The starting design is a nanobody that lies across several strands and loops of the flagellar assembly factor FliW from Pseudomonadota.

FliW: MSDIMPRNSGAFYFPQGMIGFGGAHEFGLIYEGVGKIACLQSIDHPEAAFLLTPWDESRLGPQPELNREQIQCIDAEDAESVLWMLVLNPFADKQWVTANLKAPVAVNTEKRIGLQCIRSEPELDLRFHWMPQPA

Starting nanobody: QVQLVESGGGLVQAGGSLRLSCAASGSISKALKVGWYRQAPGKQRELVAAIYNGVLTLYADSVKGRFTLSRDNAKNTVYLQMNSLKPEDTAVYYCNVLDGRRYWGQGTQVTVSS

Numbering runs sequentially along each chain, without an antibody scheme. The nanobody's Leu32 in CDR1, Tyr52 in CDR2 and Leu98 in CDR3 gather around FliW's Cys39. CDR2 also reaches the target's Pro90 and Phe91, while the binder's Lys33, Tyr37 and Arg102 make polar contacts with FliW's Glu32. All structures and outcomes here are computed, and none has been tested experimentally.

Round 1. In the binder's CDR3, Gly100 hydrogen-bonds through its backbone to FliW's Gln41. What does Gly100Trp do?

Prediction: Computed affinity falls sharply, and the nanobody has no reliable placement. The loop may need glycine's flexibility or small size, so Gly100 stays.

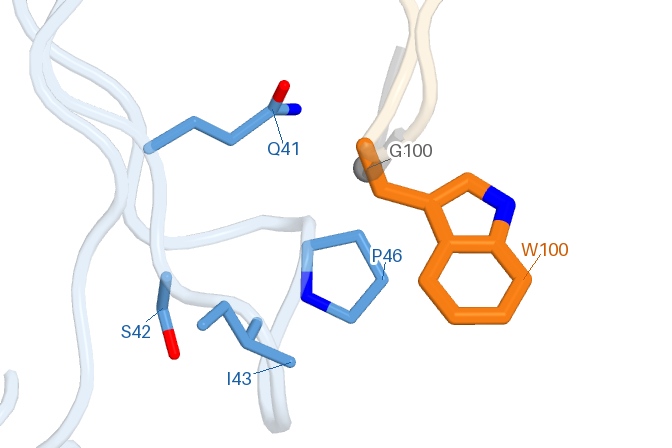
Gly100Trp near FliW's Gln41 and Pro46, with the old side chain gray, the new one orange and target residues blue. These views use one predicted model apiece and draw its polar contacts as dashes; the text counts only contacts that most of the models share.

Round 2. Val55 in CDR2 rests against the target's Pro90 and Phe91. How does Val55Glu fare?

Prediction: A large predicted loss, with no dependable pose. A charge is probably costly against these nonpolar rings, and valine remains.

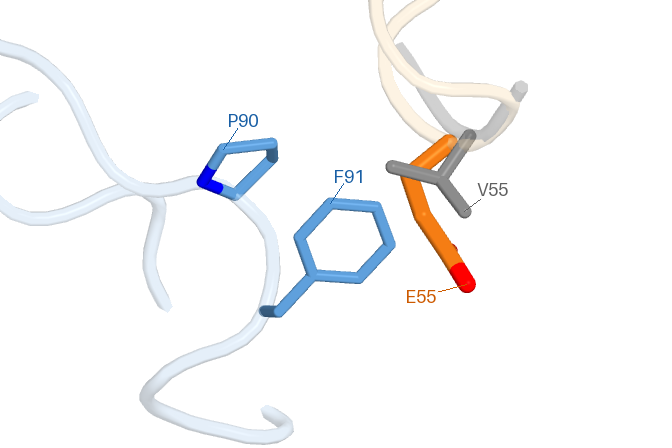
Val55Glu beside FliW's Pro90 and Phe91.

Round 3. The binder's Leu98 touches FliW's Ile30, Cys39 and Gln41. What follows from Leu98Tyr?

Prediction: Computed affinity is about unchanged. Tyrosine keeps those contacts and hydrogen-bonds to the backbone of the target's Gly28, without evident benefit. The working design, meaning the best so far, keeps leucine.

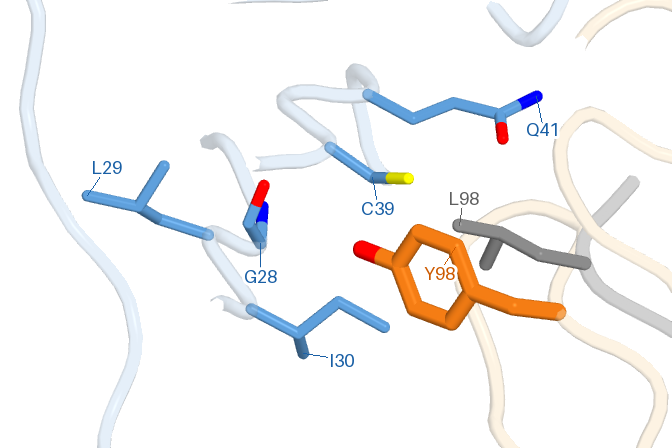
Leu98Tyr with FliW's Gly28, Ile30, Cys39 and Gln41.

Round 4. The binder's Tyr52 covers FliW's Ile37, Cys39 and Leu51, next to the patch under Leu98. What happens with Tyr52Trp + Leu98Gly?

Prediction: The pair is computed to be strongly unfavorable and is dropped. No convincing complex emerges. Tryptophan may crowd its site and glycine may leave a gap, but their effects cannot be separated.

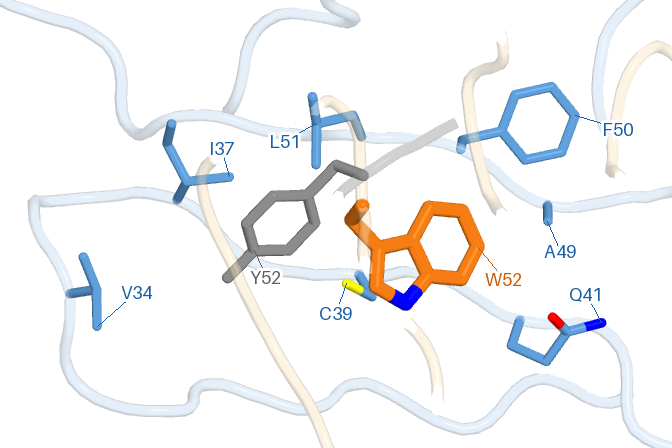
Tyr52Trp among FliW's Ile37, Cys39 and Leu51.

Round 5. In CDR2, Thr57 grazes the target's Pro134, and Leu58 leans on its Ile37. What comes of Thr57Ile + Leu58Glu?

Prediction: Predicted affinity rises, and both mutations enter the working design. Ile57 makes no lasting contact, while Glu58 meets FliW's Gly35 and Ile37 and hydrogen-bonds to the backbone of Lys36. The binder's Val55 and Leu56 also gain packing. A carboxylate suits exposed backbone NH groups in a loop, which may explain the gain, though neither mutation is tested alone.

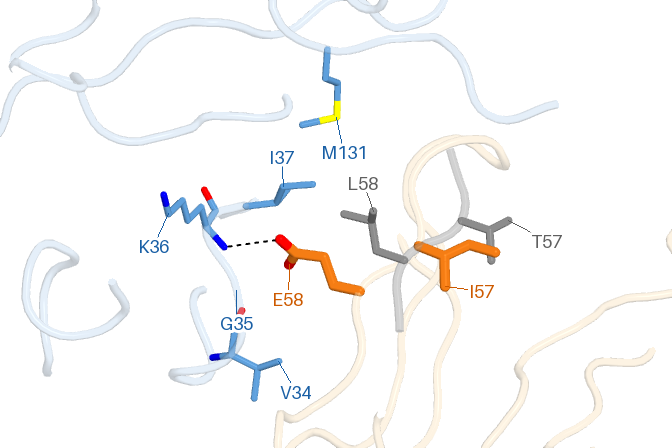
Thr57Ile + Leu58Glu by FliW's Gly35, Lys36 and Ile37.

Round 6. The binder's Leu98 now lies against the target's Ile30 and Cys39. How does Leu98Asn compare?

Prediction: Modelled affinity falls steeply, and the pose becomes uncertain. A small polar amide probably cannot cover this hydrophobic patch as leucine or tyrosine does. Leucine stays.

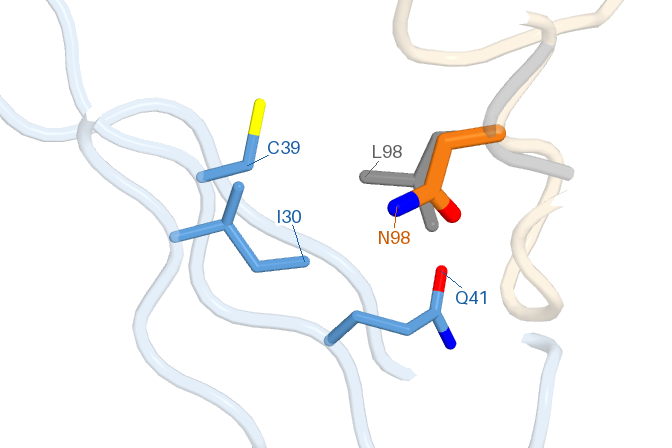
Leu98Asn laid onto the earlier pose, near FliW's Ile30, Cys39 and Gln41.

Round 7. Asn53 in CDR2 contacts FliW's Leu51, Pro90 and Phe91, while Glu58 holds the target loop around Lys36. What does Asn53Trp + Glu58Leu bring?

Prediction: A predicted loss, so neither is kept. Trp53 trades the target's Leu51 for Ala49 and Phe50, and Leu58 touches only Ile37. Losing the hydrogen bond to the loop may contribute, although tryptophan could share the blame.

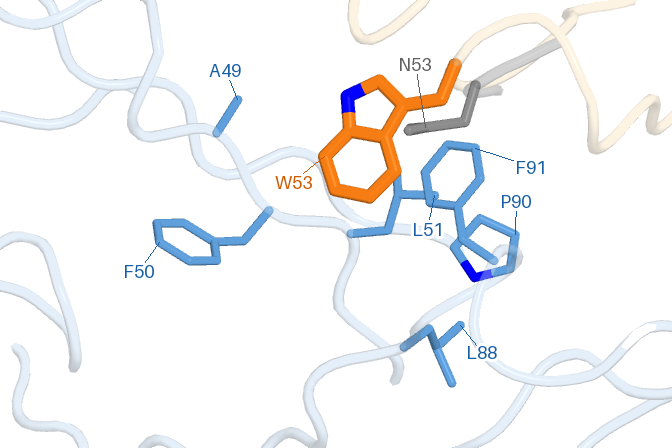
Asn53Trp with FliW's Ala49, Phe50, Pro90 and Phe91.

Round 8. Arg102 in CDR3 touches FliW's Ile30 and forms a salt bridge with its Glu32, while the binder's Tyr52 covers the patch around Cys39. What is the effect of Tyr52His + Arg102Trp?

Prediction: The combination is computed to be very unfavorable and is discarded. The nanobody cannot be placed with confidence. Smaller, more polar histidine may cover the patch poorly, but either mutation could be responsible.

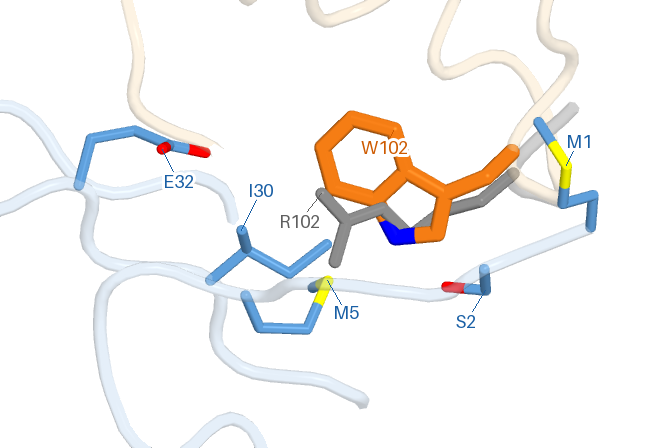
Arg102Trp near FliW's Met5, Ile30 and Glu32.

Round 9. Arg102Glu reverses the binder's charge at that salt bridge with FliW's Glu32. Which way does the design move?

Prediction: A predicted gain, and Glu102 joins the working design. The salt bridge disappears, contact with the target's Ile30 persists, and the binder's Leu32 picks up FliW's Phe50. These contacts do not readily explain why an acid does better here.

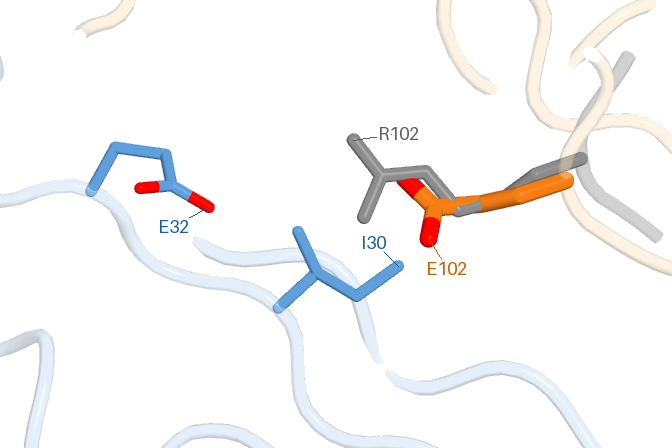
Arg102Glu beside FliW's Ile30 and Glu32.

Round 10. Tyr52Phe removes the hydroxyl from the binder's ring over FliW's Ile37, Cys39 and Leu51. Does it matter?

Prediction: Expected affinity holds roughly steady. Phenylalanine touches the same residues, suggesting that the ring does the work. Tyrosine is retained.

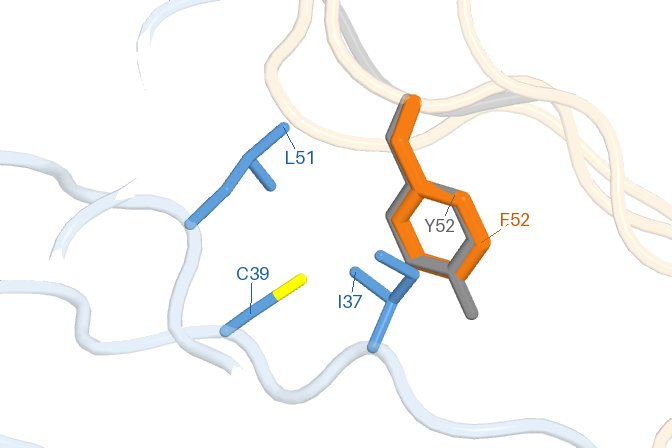
Tyr52Phe against FliW's Ile37, Cys39 and Leu51.

Round 11. In CDR3, Asp99 brushes the target's Gln41, and Glu102 rests on its Ile30. How does Asp99Gly + Glu102Leu turn out?

Prediction: Predicted affinity falls, and the pair is set aside. Gly99 still only skims Gln41, Leu102 moves to FliW's Ile4, and the binder's Lys33 gains a salt bridge with the target's Glu32. Glycine might loosen the loop, but the cause is unresolved.

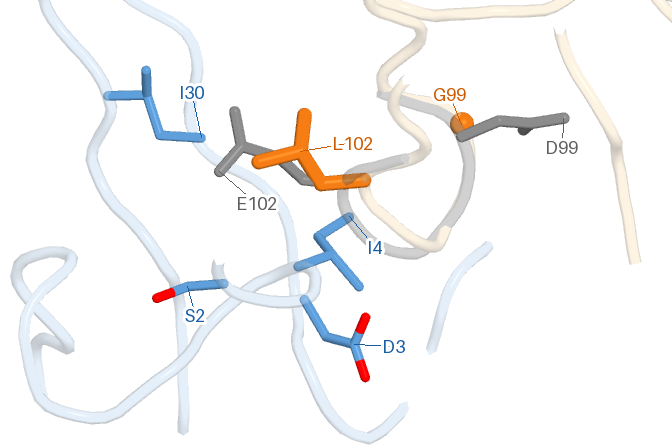
Asp99Gly + Glu102Leu with FliW's Ile4 and Ile30.

Round 12. The binder's Asn53 has nonpolar neighbors in FliW's Leu51, Pro90 and Phe91. What does Asn53Phe do there?

Prediction: It brings a large predicted loss and no trustworthy pose. The rigid ring may fit badly, though size alone is an unlikely cause, since the tryptophan variant keeps a pose. Asparagine stays.

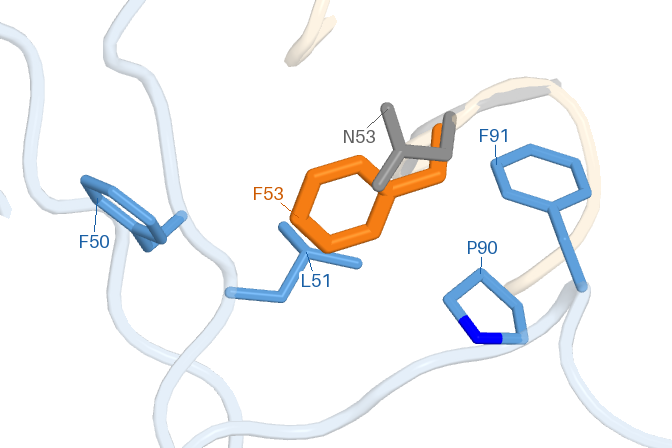
Asn53Phe laid onto the earlier pose, near FliW's Leu51, Pro90 and Phe91.

Round 13. Asn53Met offers those same target residues a flexible nonpolar chain. What is the result?

Prediction: Methionine is computed to be highly unfavorable and is not kept. The placement is again doubtful, hinting that this position needs something besides hydrophobic surface.

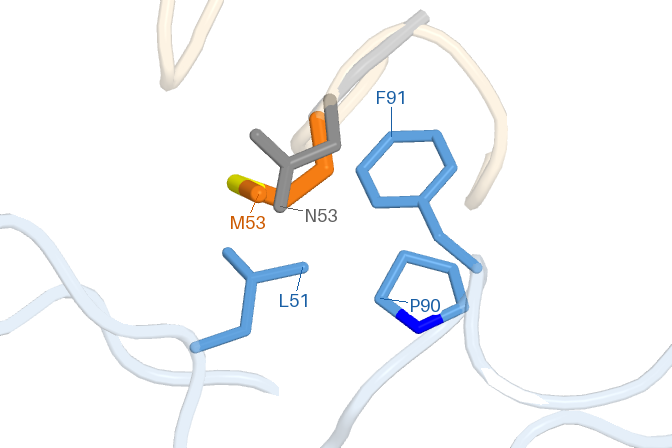
Asn53Met laid onto the earlier pose, beside FliW's Leu51, Pro90 and Phe91.

Round 14. Tyr59 in CDR2 has no consistent contact with the target. What about Tyr59Glu?

Prediction: A predicted loss, so tyrosine remains. Glu59 makes no steady contact either, leaving the interface without an explanation. The ring may support the nanobody's own structure.

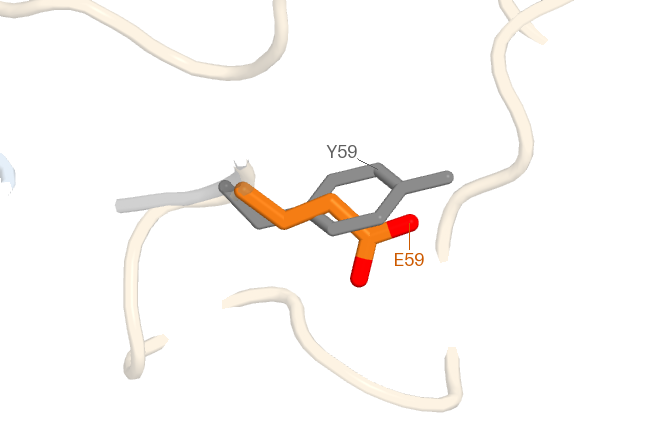
Tyr59Glu, with no FliW residue close enough to draw.

Round 15. The binder's Glu58 now hydrogen-bonds to the backbone of FliW's Lys36 and Ile37, and Leu98 touches the target's Ile30, Cys39 and Gln41. Where does Glu58Gln + Leu98Tyr lead?

Prediction: Computed affinity falls a long way, no reliable pose remains, and both are rejected. Because Leu98Tyr alone is neutral in the starting design, suspicion falls on losing the carboxylate, though the mutations may interact.

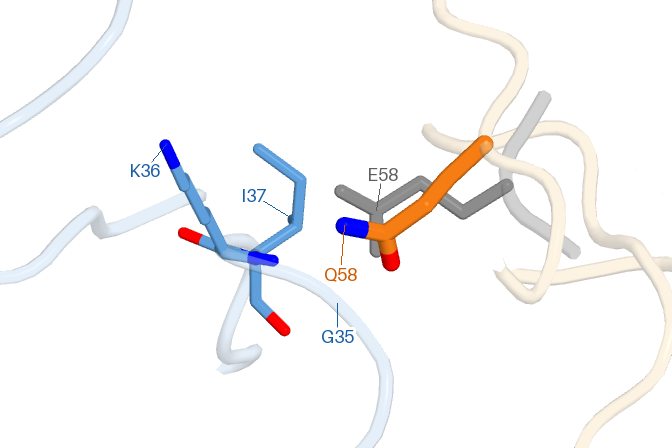
Glu58Gln by FliW's Gly35, Lys36 and Ile37.

Round 16. Asn53Arg puts a long, charged binder side chain where asparagine meets FliW's Leu51, Pro90 and Phe91. How does it fare?

Prediction: The mutation is computed to be favorable and enters the working design. Arginine keeps those contacts and adds a hydrogen bond to the backbone of the target's Ala49, although the binder's Lys33 and Leu56 lose some packing. Its hydrocarbon stem probably lines the nonpolar surface while its tip reaches a carbonyl, a bond that phenylalanine and methionine cannot offer.

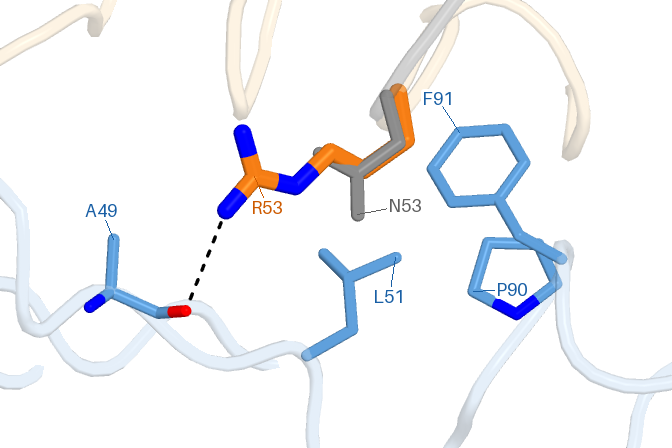
Asn53Arg with FliW's Ala49, Leu51, Pro90 and Phe91.

Round 17. The binder's Arg53 spans that surface to reach FliW's Ala49. What changes with Arg53Val?

Prediction: Modelled affinity falls, and arginine stays. Valine touches the target's Leu51 and Phe91 but loses Pro90 and the bond to Ala49, supporting the idea that reach and a polar tip matter.

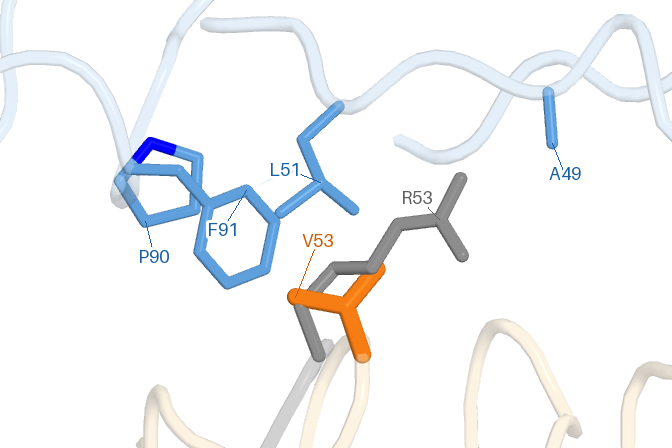
Arg53Val near FliW's Ala49, Leu51, Pro90 and Phe91.

Round 18. Leu98 in CDR3 still sits on the target's Ile30, Cys39 and Gln41. What does Leu98Phe do?

Prediction: There is little change in predicted affinity, and leucine is kept. Phenylalanine adds contact with FliW's Gly28, but the pose shifts and the binder's Leu47 leaves the target's Glu32 and Val34. Gains and losses may cancel.

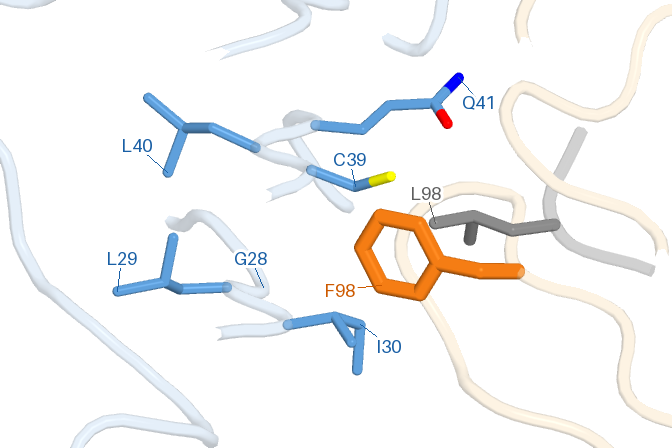
Leu98Phe among FliW's Gly28, Ile30, Cys39 and Gln41.

The best design carries Asn53Arg + Thr57Ile + Leu58Glu + Arg102Glu. It shows a large predicted gain over the start, with a confidently modelled interface.

Final nanobody: QVQLVESGGGLVQAGGSLRLSCAASGSISKALKVGWYRQAPGKQRELVAAIYRGVLIEYADSVKGRFTLSRDNAKNTVYLQMNSLKPEDTAVYYCNVLDGREYWGQGTQVTVSS

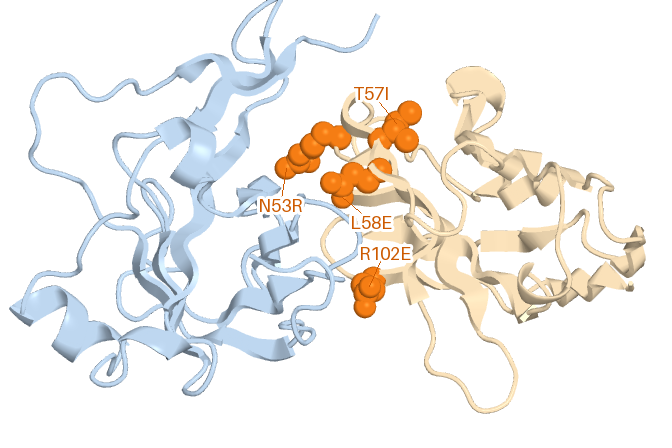
The whole final complex, with FliW pale blue, the nanobody pale orange and side chains that differ from the start as orange spheres.

The predictions favor a binder that covers FliW's Ile30, Ile37, Cys39 and Leu51 with hydrophobic side chains: Leu32, tyrosine or phenylalanine at 52, and leucine or one of those rings at 98. Around this core, they favor hydrogen bonds to the target's backbone from the binder's Arg53 and Glu58, the latter introduced together with Ile57. They also prefer the binder's nonpolar Val55, small Gly100 and, for unclear reasons, Tyr59 and glutamate over arginine at 102. In the binder, they argue against an acid at 55 or 59, a small polar residue at 98, a bulky ring at 100 and purely nonpolar side chains at 53.